Client: The target is a bacterial PIN domain nuclease: MANADQFYADPSALLKLYLHQPQSRAMATWRARLTGPLAVTPHGRVELINGLALAVHRGWLPEAGYRAALAALDDDFEQGRYAPADLLWRAVLKRAADFSRLHTPGLGTRSLDVLHVASALELGLKRFVTFDDRQGRLAAAAGLKVIVPAA

The starting minibinder is: MDEVFDKADKIYDIIQKVKKEGRPITKEEREKLKELFKSFFKDLEKLEKEKKEAKKKSGDGAPFKLKDAIRALESIAIYALHYLVKQEKEEKKQ

Structure prediction before any mutation:
């Protein structure tokens, strides 16, 4: 079992642990191979909460399921399955702007996708977990080892 | 575990296809979904029992693998149940 402390997981990948999607098997299997907490940034937590709320809006998740998923997310922070990760926001935003100037014309990455790559680098994390090909290409260009979970 | 996720994926695929096509669920699809859900829920109950037994034997040794898997599976269980109830109410209106 590998230690989770080397990985930055994109929030859309983490969301698959709370809301069933086609890649949920792969993500759950990958998470199960790791010990220790995964780093989650404040904006990553916002994205997780917002992703669950959007599932309600889109008709994928009834109110009871939403409350259960939010409680499960809060419990994961309380039980130490996530390590809240603080960021030097000026540094993260500067790096994200630089990546956007350099890479987004060719890759089509959106600003939040770029912010997560920049966040991983500012935290000194070496491995970037995503199912998004464009974000993965940016992460690789930035020197991160891209992990695409598989069952 | 793989069998439970296979059923979850099939449930997801049926509902997603109907929603993407912007049409009512067919009677055949609804009956298949009900059949899948019954089998899936039985498997999920078995996993919950296995989680409890693993916790007793090893303390916290099994929780990451089973906990994350069960959570994802519970989300689709809640969704599928809600979807089936909603479709039954719409059928009675017709």
């Amino acid at each position: 079992m590998a230690n989770a402390d080397q990985f930055y997981a994109d929030p859309s990948a983490l969301l698959k642990l709370y809301l069933h999607q086609p890649q949920s098997r792969a993500m759950a299997t990958w998470r199960a191979r790791l010990t220790g907490p995964l780093a989650v940034t404040p904006h990553g937590r916002v994205e997780l909460i917002n992703g669950l709320a959007l599932a309600v809006h889109r008709g994928w998740l009834p109110e009871a399921g939403y409350r259960a998923a939010l409680a499960a997310l809060d419990d994961d922070f309380e039980q130490g399955r996530y390590a809240p990760a603080d960021l030097l926001w000026r540094a993260v935003l500067k790096r994200a702007a630089d990546f956007s100037r350099l890479h987004t014309p060719g890759l089509g990455t959106r600003s939040l996708d770029v912010l997560h790559v920049a966040s991983a680098l500012e935290l000194g994390l070496k491995r970037f977990v995503t199912f998004d090909d464009r974000q993965g290409r940016l992460a690789a260009a930035a020197g991160l080892k891209v992990i695409v979970p598989a069952a | 575990m793989d069998e439970v996720f296979d059923k979850a994926d099939k449930i997801y695929d049926i509902i997603q296809k109907v929603k993407k096509e912007g049409r009512p669920i067919t009677k055949e699809e609804r009956e298949k979904l009900k059949e899948l859900f019954k089998s899936f829920f039985k498997d999920l109950e078995k996993l919950e029992k296995e989680k409890k037994e693993a916790k007793k034997k090893s303390g916290d040794g099994a929780p990451f693998k089973l906990k994350d898997a069960i959570r994802a599976l519970e989300s689709i269980a809640i969704y599928a149940l809600h979807y089936l109830v909603k479709q039954e109410k719409e059928e009675k209106k017709q």

Consultant: All the structures and binding effects I describe are inferred by computation, not measured.

Client: What does A8D/Y12H do to the binder?

Consultant: Computed binding goes down. Both substitutions are in helix 1, but neither the start nor this mutant has a reliable placement on the target, so contacts cannot explain the drop.

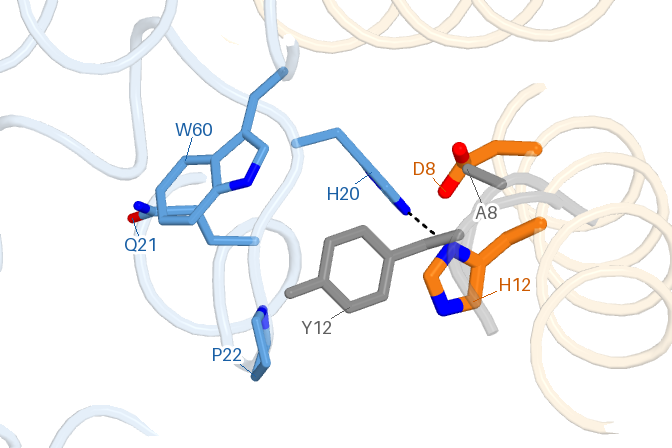
A8D/Y12H near target H20, Q21, P22 and W60, with old side chains gray, new ones orange and target residues blue. These views use one predicted model apiece and draw its polar contacts as dashes; the text follows the consensus of the predictions, so the two can differ.

Client: What about D2S/F5D/D9E/I15L?

Consultant: This set is predicted to impair binding relative to the start. Among its helix 1 changes, an aromatic ring gives way to an acid, and the binding geometry remains uncertain.

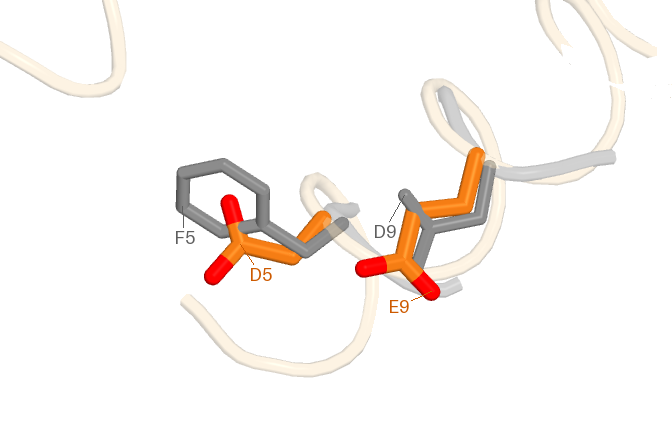
F5D/D9E, with the old binder laid onto the new pose and no target residue close enough to draw.

Client: And F5L/Y79R?

Consultant: Predicted affinity decreases. Replacing aromatics with leucine in helix 1 and a positive charge in helix 3 yields no trustworthy interface.

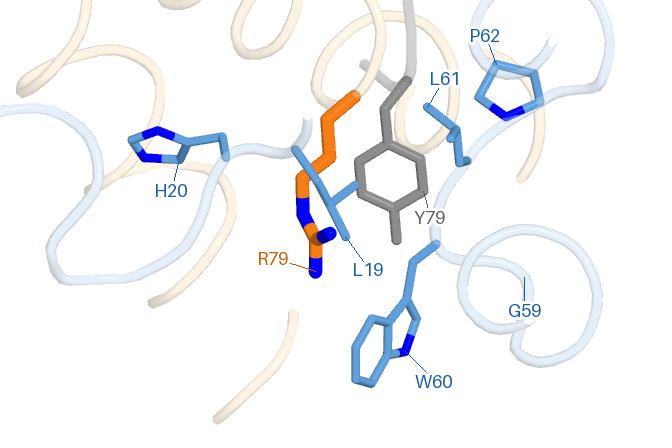
Y79R near target L19, H20, W60 and P62.

Client: How does F5D fare alone?

Consultant: It is less likely to bind than the start, by the model. Exchanging this ring for a carboxylate is unfavorable by itself, though no dependable contacts show why.

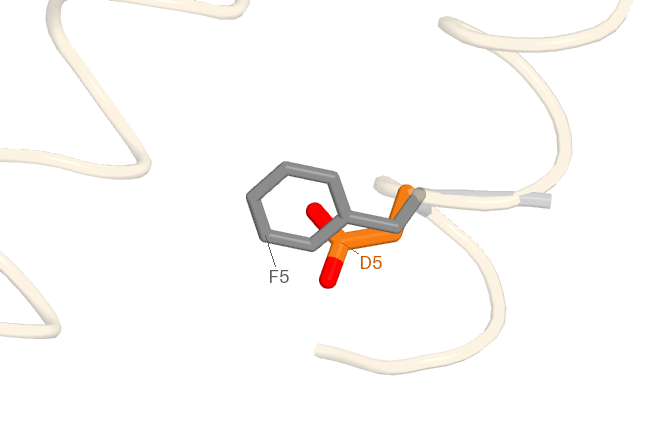
F5D, with the old binder superposed on the new pose and no target residue within drawing range.

Client: What happens with F5L/D6S/A69V/R71M?

Consultant: It is predicted to be damaging. Helix 1 loses an acid, helix 3 loses a positive charge, and the placement is still unresolved. The start remains the best design so far.

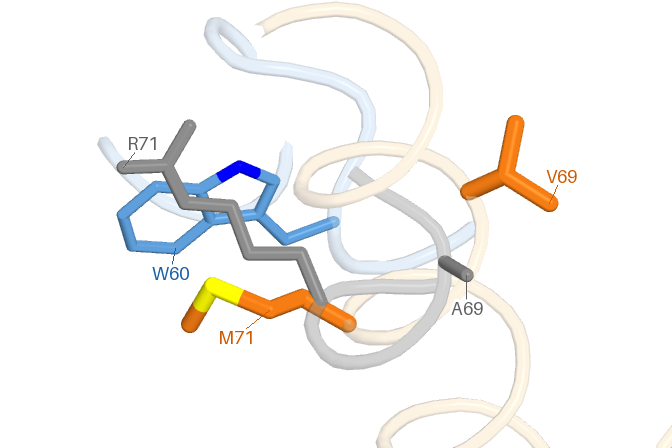
A69V/R71M and target W60, with the old binder laid onto the new pose.

Client: And A72I/Y79Q?

Consultant: Computed binding goes up sharply, and the binder now takes a well-defined position. In helix 3, I72 nestles against target L17, H20 and S24. Binder Q79 lies against target L19 and W60 and hydrogen-bonds to the backbone of H20.

Isoleucine plausibly fills space that alanine cannot, while glutamine offers a flexible polar group in place of a bulky ring. Since they arrive together, neither gets sole credit. Both carry forward in the best design so far.

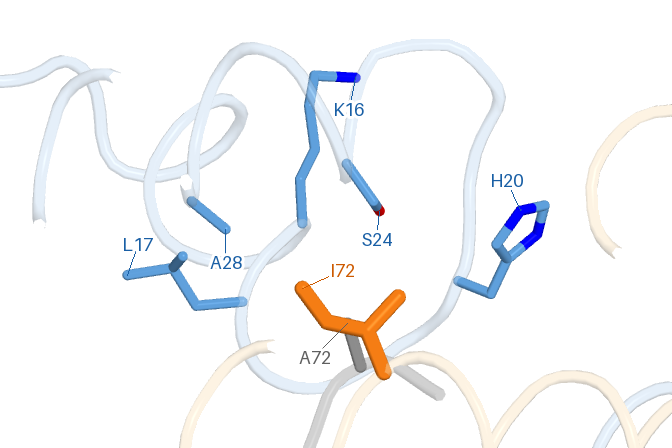
A72I among target K16, L17, H20, S24 and A28.

Client: What does adding D2Y/Y12W do?

Consultant: Predicted affinity decreases steeply. Beforehand, binder D2 only grazes target R25, whereas Y12, also in helix 1, rests against target H20, P22 and W60. The mutant has no reliable placement. Tryptophan may be too large there, but D2Y could also contribute.

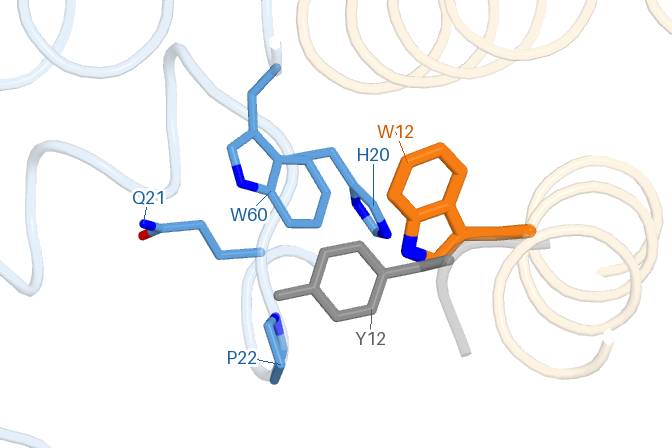
Y12W beside target H20, Q21, P22 and W60.

Client: How about D6P/F64R/R71A/I72S?

Consultant: It is predicted to be severely damaging, and the defined pose disappears. Binder D6 and R71 otherwise form salt bridges with target R25 and D76, respectively, while binder F64 leans on target R81 and I72 covers the target's L17 patch. Proline may disturb helix 1, arginine may repel R81, and alanine and serine offer little packing surface. These effects cannot be separated here.

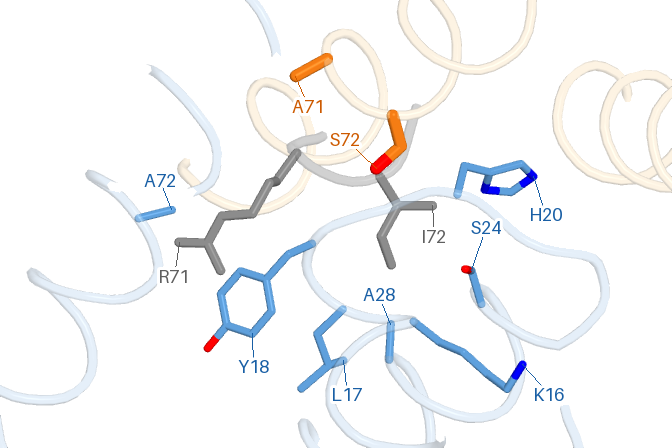
R71A/I72S with target L17, Y18, H20, S24 and A72.

Client: And F5K/F64Q?

Consultant: By the model, this mutant is far less likely to bind. In the best design so far, each phenylalanine lies against a target arginine, F5 on R25 and F64 on R81. Without them the placement becomes uncertain. Aromatic faces suit arginine's flat, charged group, so losing the rings probably matters, and lysine may also repel R25.

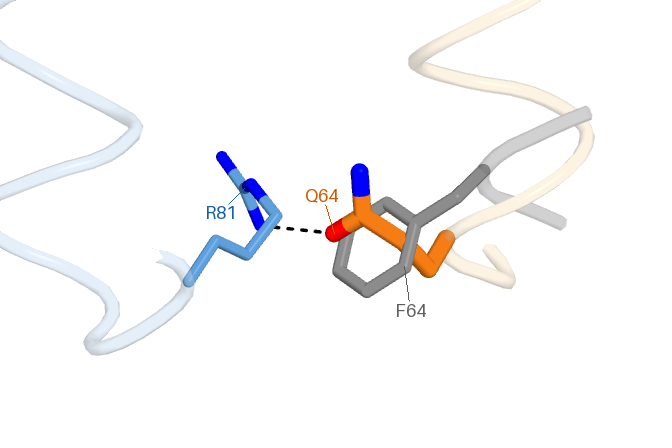
F64Q beside target R81.

Client: What comes of F5D/I15Y?

Consultant: Computed binding goes down a long way. Binder F5 on target R25 and binder I15 on target W60 give way to an unresolved interface. Aspartate might seem a natural partner for R25, but F5D is also unfavorable alone in the starting design. Crowding by the new tyrosine could add to the loss.

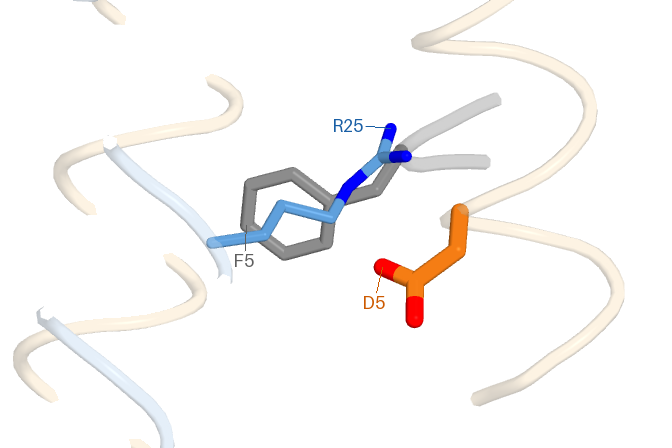
F5D beside target R25.

Client: What about R71K?

Consultant: It is predicted to impair binding greatly. In helix 3, R71 forms a salt bridge with target D76 and lies against target Y18 and A72, close to the like charge of R81. Lysine keeps the bridge and the proximity to R81 but loses the packing. This suggests that charge is not enough, and that arginine's reach and broad tip matter.

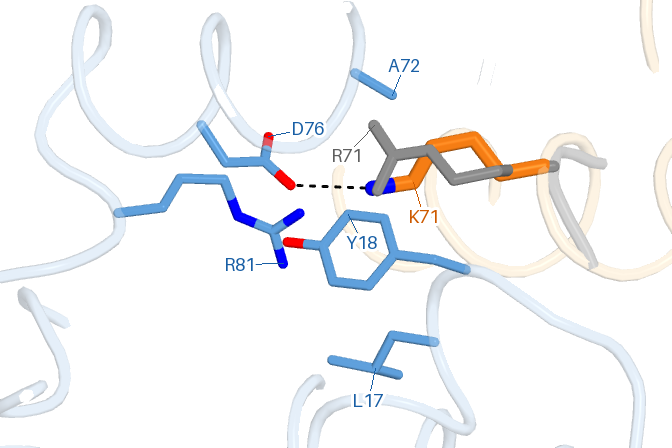
R71K among target L17, Y18, A72, D76 and R81.

Client: And I76R?

Consultant: Predicted affinity increases. Isoleucine at this helix 3 position simply rests against target H20. Arginine keeps that contact and adds hydrogen bonds to both the histidine's side chain and its backbone, which probably explains the gain.

Elsewhere, binder A8 replaces Y12 against H20, and binder R71 leaves target A72 while gaining a hydrogen bond to the backbone of target L17. I76R joins the best design so far.

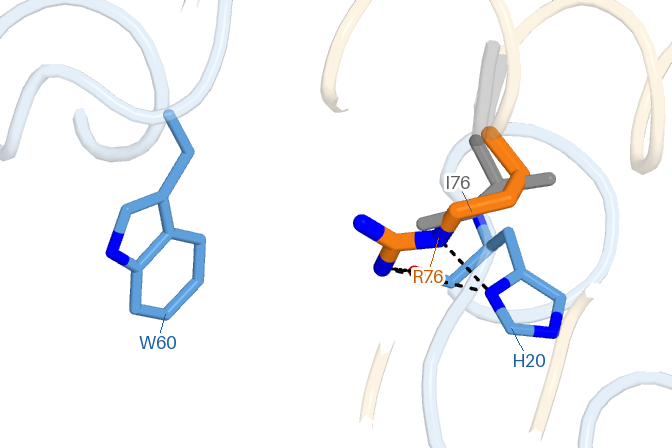
I76R near target H20 and W60.

Client: How does K19R/G61K/F64Y/K67L fare?

Consultant: The combination is predicted to be advantageous. In helix 1, R19 settles against target W60, which lysine only brushes. Binder Y64 preserves the aromatic contact with target R81. Loop residue K61 just reaches target Q79, where glycine has no lasting contact, and binder position 67 has no steady partner before or after.

Binder R71 also gains a salt bridge with target D75 and returns to target A72, giving up L17 and Y18. Meanwhile, binder D68 approaches the like charge of target D76, and binder Q79 loses its hydrogen bond to H20. The W60 packing and added bridge may outweigh those costs, but no substitution is isolated. All four carry forward.

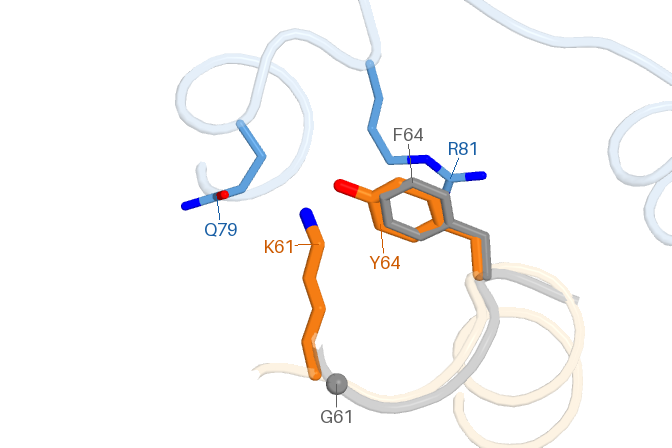
G61K/F64Y near target Q79 and R81.

Client: What about D2E/S75N?

Consultant: Computed binding is essentially unchanged. Binder E2 makes a backbone hydrogen bond with target R25, which D2 hardly reaches. In helix 3, N75 keeps serine's contact with target L19 and its hydrogen bond to the H20 backbone, adding another to the Y18 backbone. Binder Q79 also regains its bond to H20. These extra bonds bring no clear benefit, and neither substitution is kept.

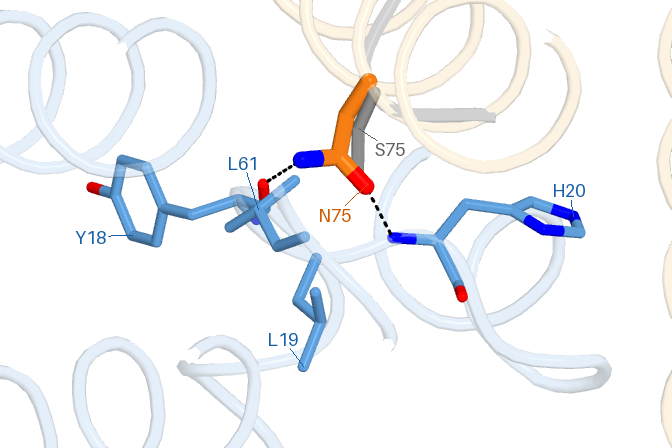
S75N with target Y18, L19, H20 and L61.

Client: And S75L/K86R?

Consultant: Predicted affinity decreases markedly, and no convincing pose remains. Binder S75 sits against target L19 and bonds to the H20 backbone, whereas binder K86 only skims target G59. Leucine is bulkier and has no hydroxyl, making it the likelier cause, although K86R cannot be excluded.

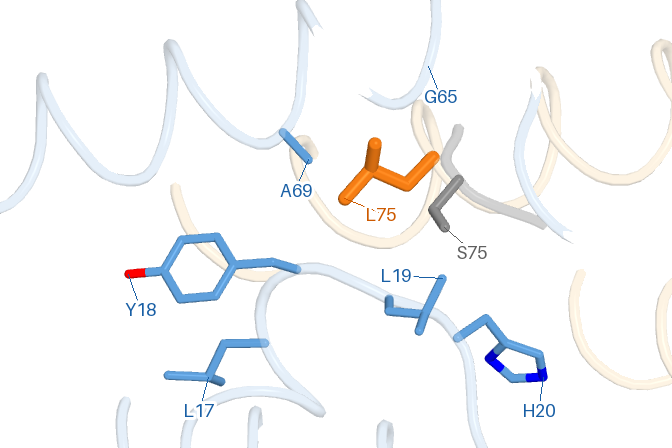
S75L among target L17, Y18, L19, H20, G65 and A69.

Client: What does D2Y/D6N/Y64H/R71H do?

Consultant: The model makes it much less likely to bind, with no dependable placement. It removes the binder charges that pair D6 with target R25 and R71 with target D75 and D76. It also alters the ring against target R81 and the binder's peripheral D2. Histidine is shorter than arginine and mostly neutral, so lost salt bridges are a plausible part of the explanation.

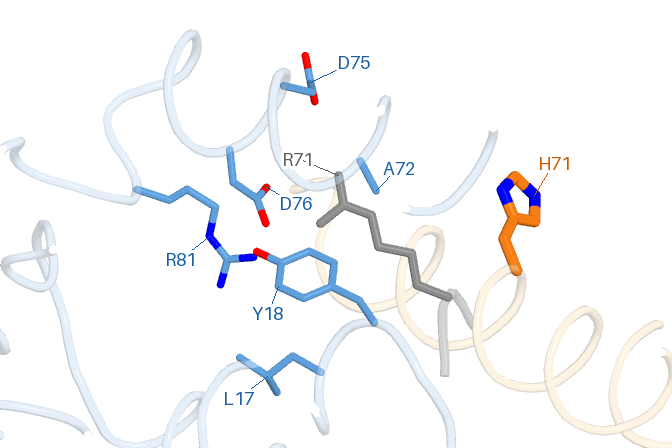
R71H near target A72, D75, D76 and R81, with the mutant laid onto the earlier design's pose.

Client: How about S75N alone?

Consultant: It is predicted to be tolerated, with no real gain. Asparagine again adds a bond to the target's Y18 backbone while retaining serine's contacts, and binder Q79 again bonds to H20. The cost of stripping water from a larger polar group may cancel the benefit. The best design so far keeps serine.

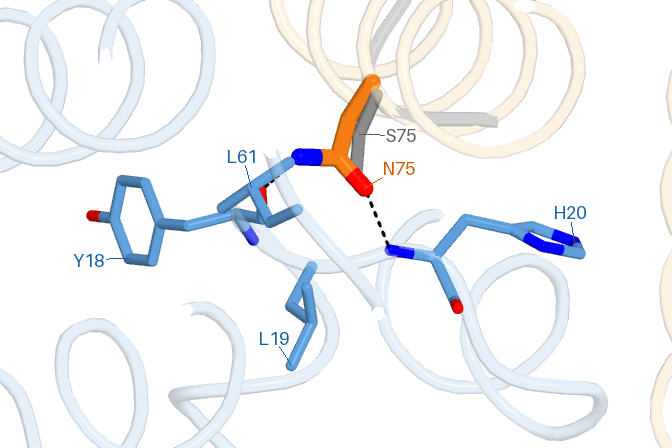
S75N beside target Y18, L19, H20 and L61.

Client: And D6E/Y12A/R71A/I78K?

Consultant: Computed binding goes down heavily, and the pose becomes unreliable. The alanines remove the binder's Y12 ring from target P22 and its R71 charge from target D75 and D76. Lysine puts a charge where binder I78 fits against target P62 and G65, and D6E lengthens the acid paired with target R25. Any of these could contribute.

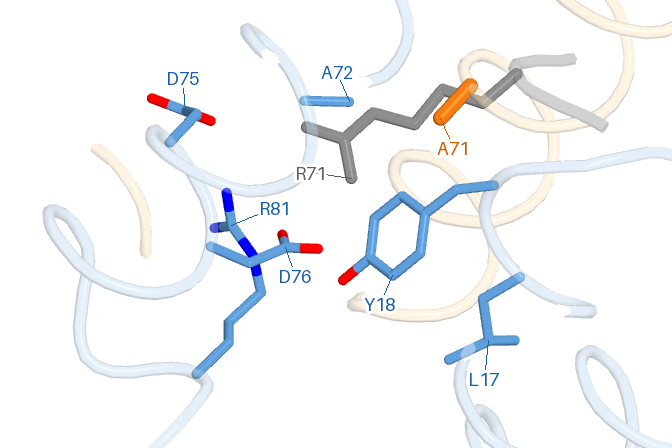
R71A among target Y18, A72, D75, D76 and R81.

Client: Which design is best overall?

Consultant: The one carrying K19R/G61K/F64Y/K67L/A72I/I76R/Y79Q, whose predicted binding is far better than the start's: MDEVFDKADKIYDIIQKVRKEGRPITKEEREKLKELFKSFFKDLEKLEKEKKEAKKKSGDKAPYKLLDAIRILESRAIQALHYLVKQEKEEKKQ

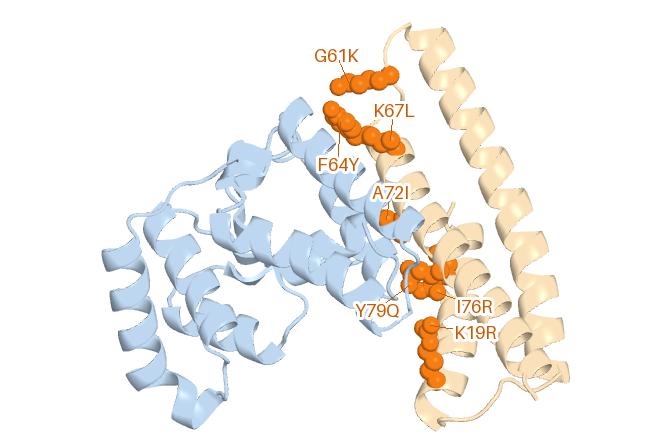
The whole final complex, with the target pale blue, the binder pale orange and side chains that differ from the start as orange spheres.

Client: What does this target want from a binder?

Consultant: The predictions favor a helix 3 fitted around target L17 to H20. That means a branched hydrophobic residue at binder position 72, a small polar one at 75 and arginine at 76 to hydrogen-bond with H20. Binder Q79 accompanies I72 in the largest gain, though it is not among the final contacts. Position 71 favors arginine, facing target D75 and D76.

Less certainly, because these positions mostly change in groups, the predictions favor aromatics at binder 5 and 64 against target R25 and R81, and an acid at 6 for R25. Binder Y12, R19 and I78 cover target P22, W60 and P62, respectively.

They argue against shortening R71, even to lysine, and against aspartate at 5, and they suggest caution with hydrophobic bulk at 75 or charge at 78. An added hydrogen bond does not always raise predicted affinity.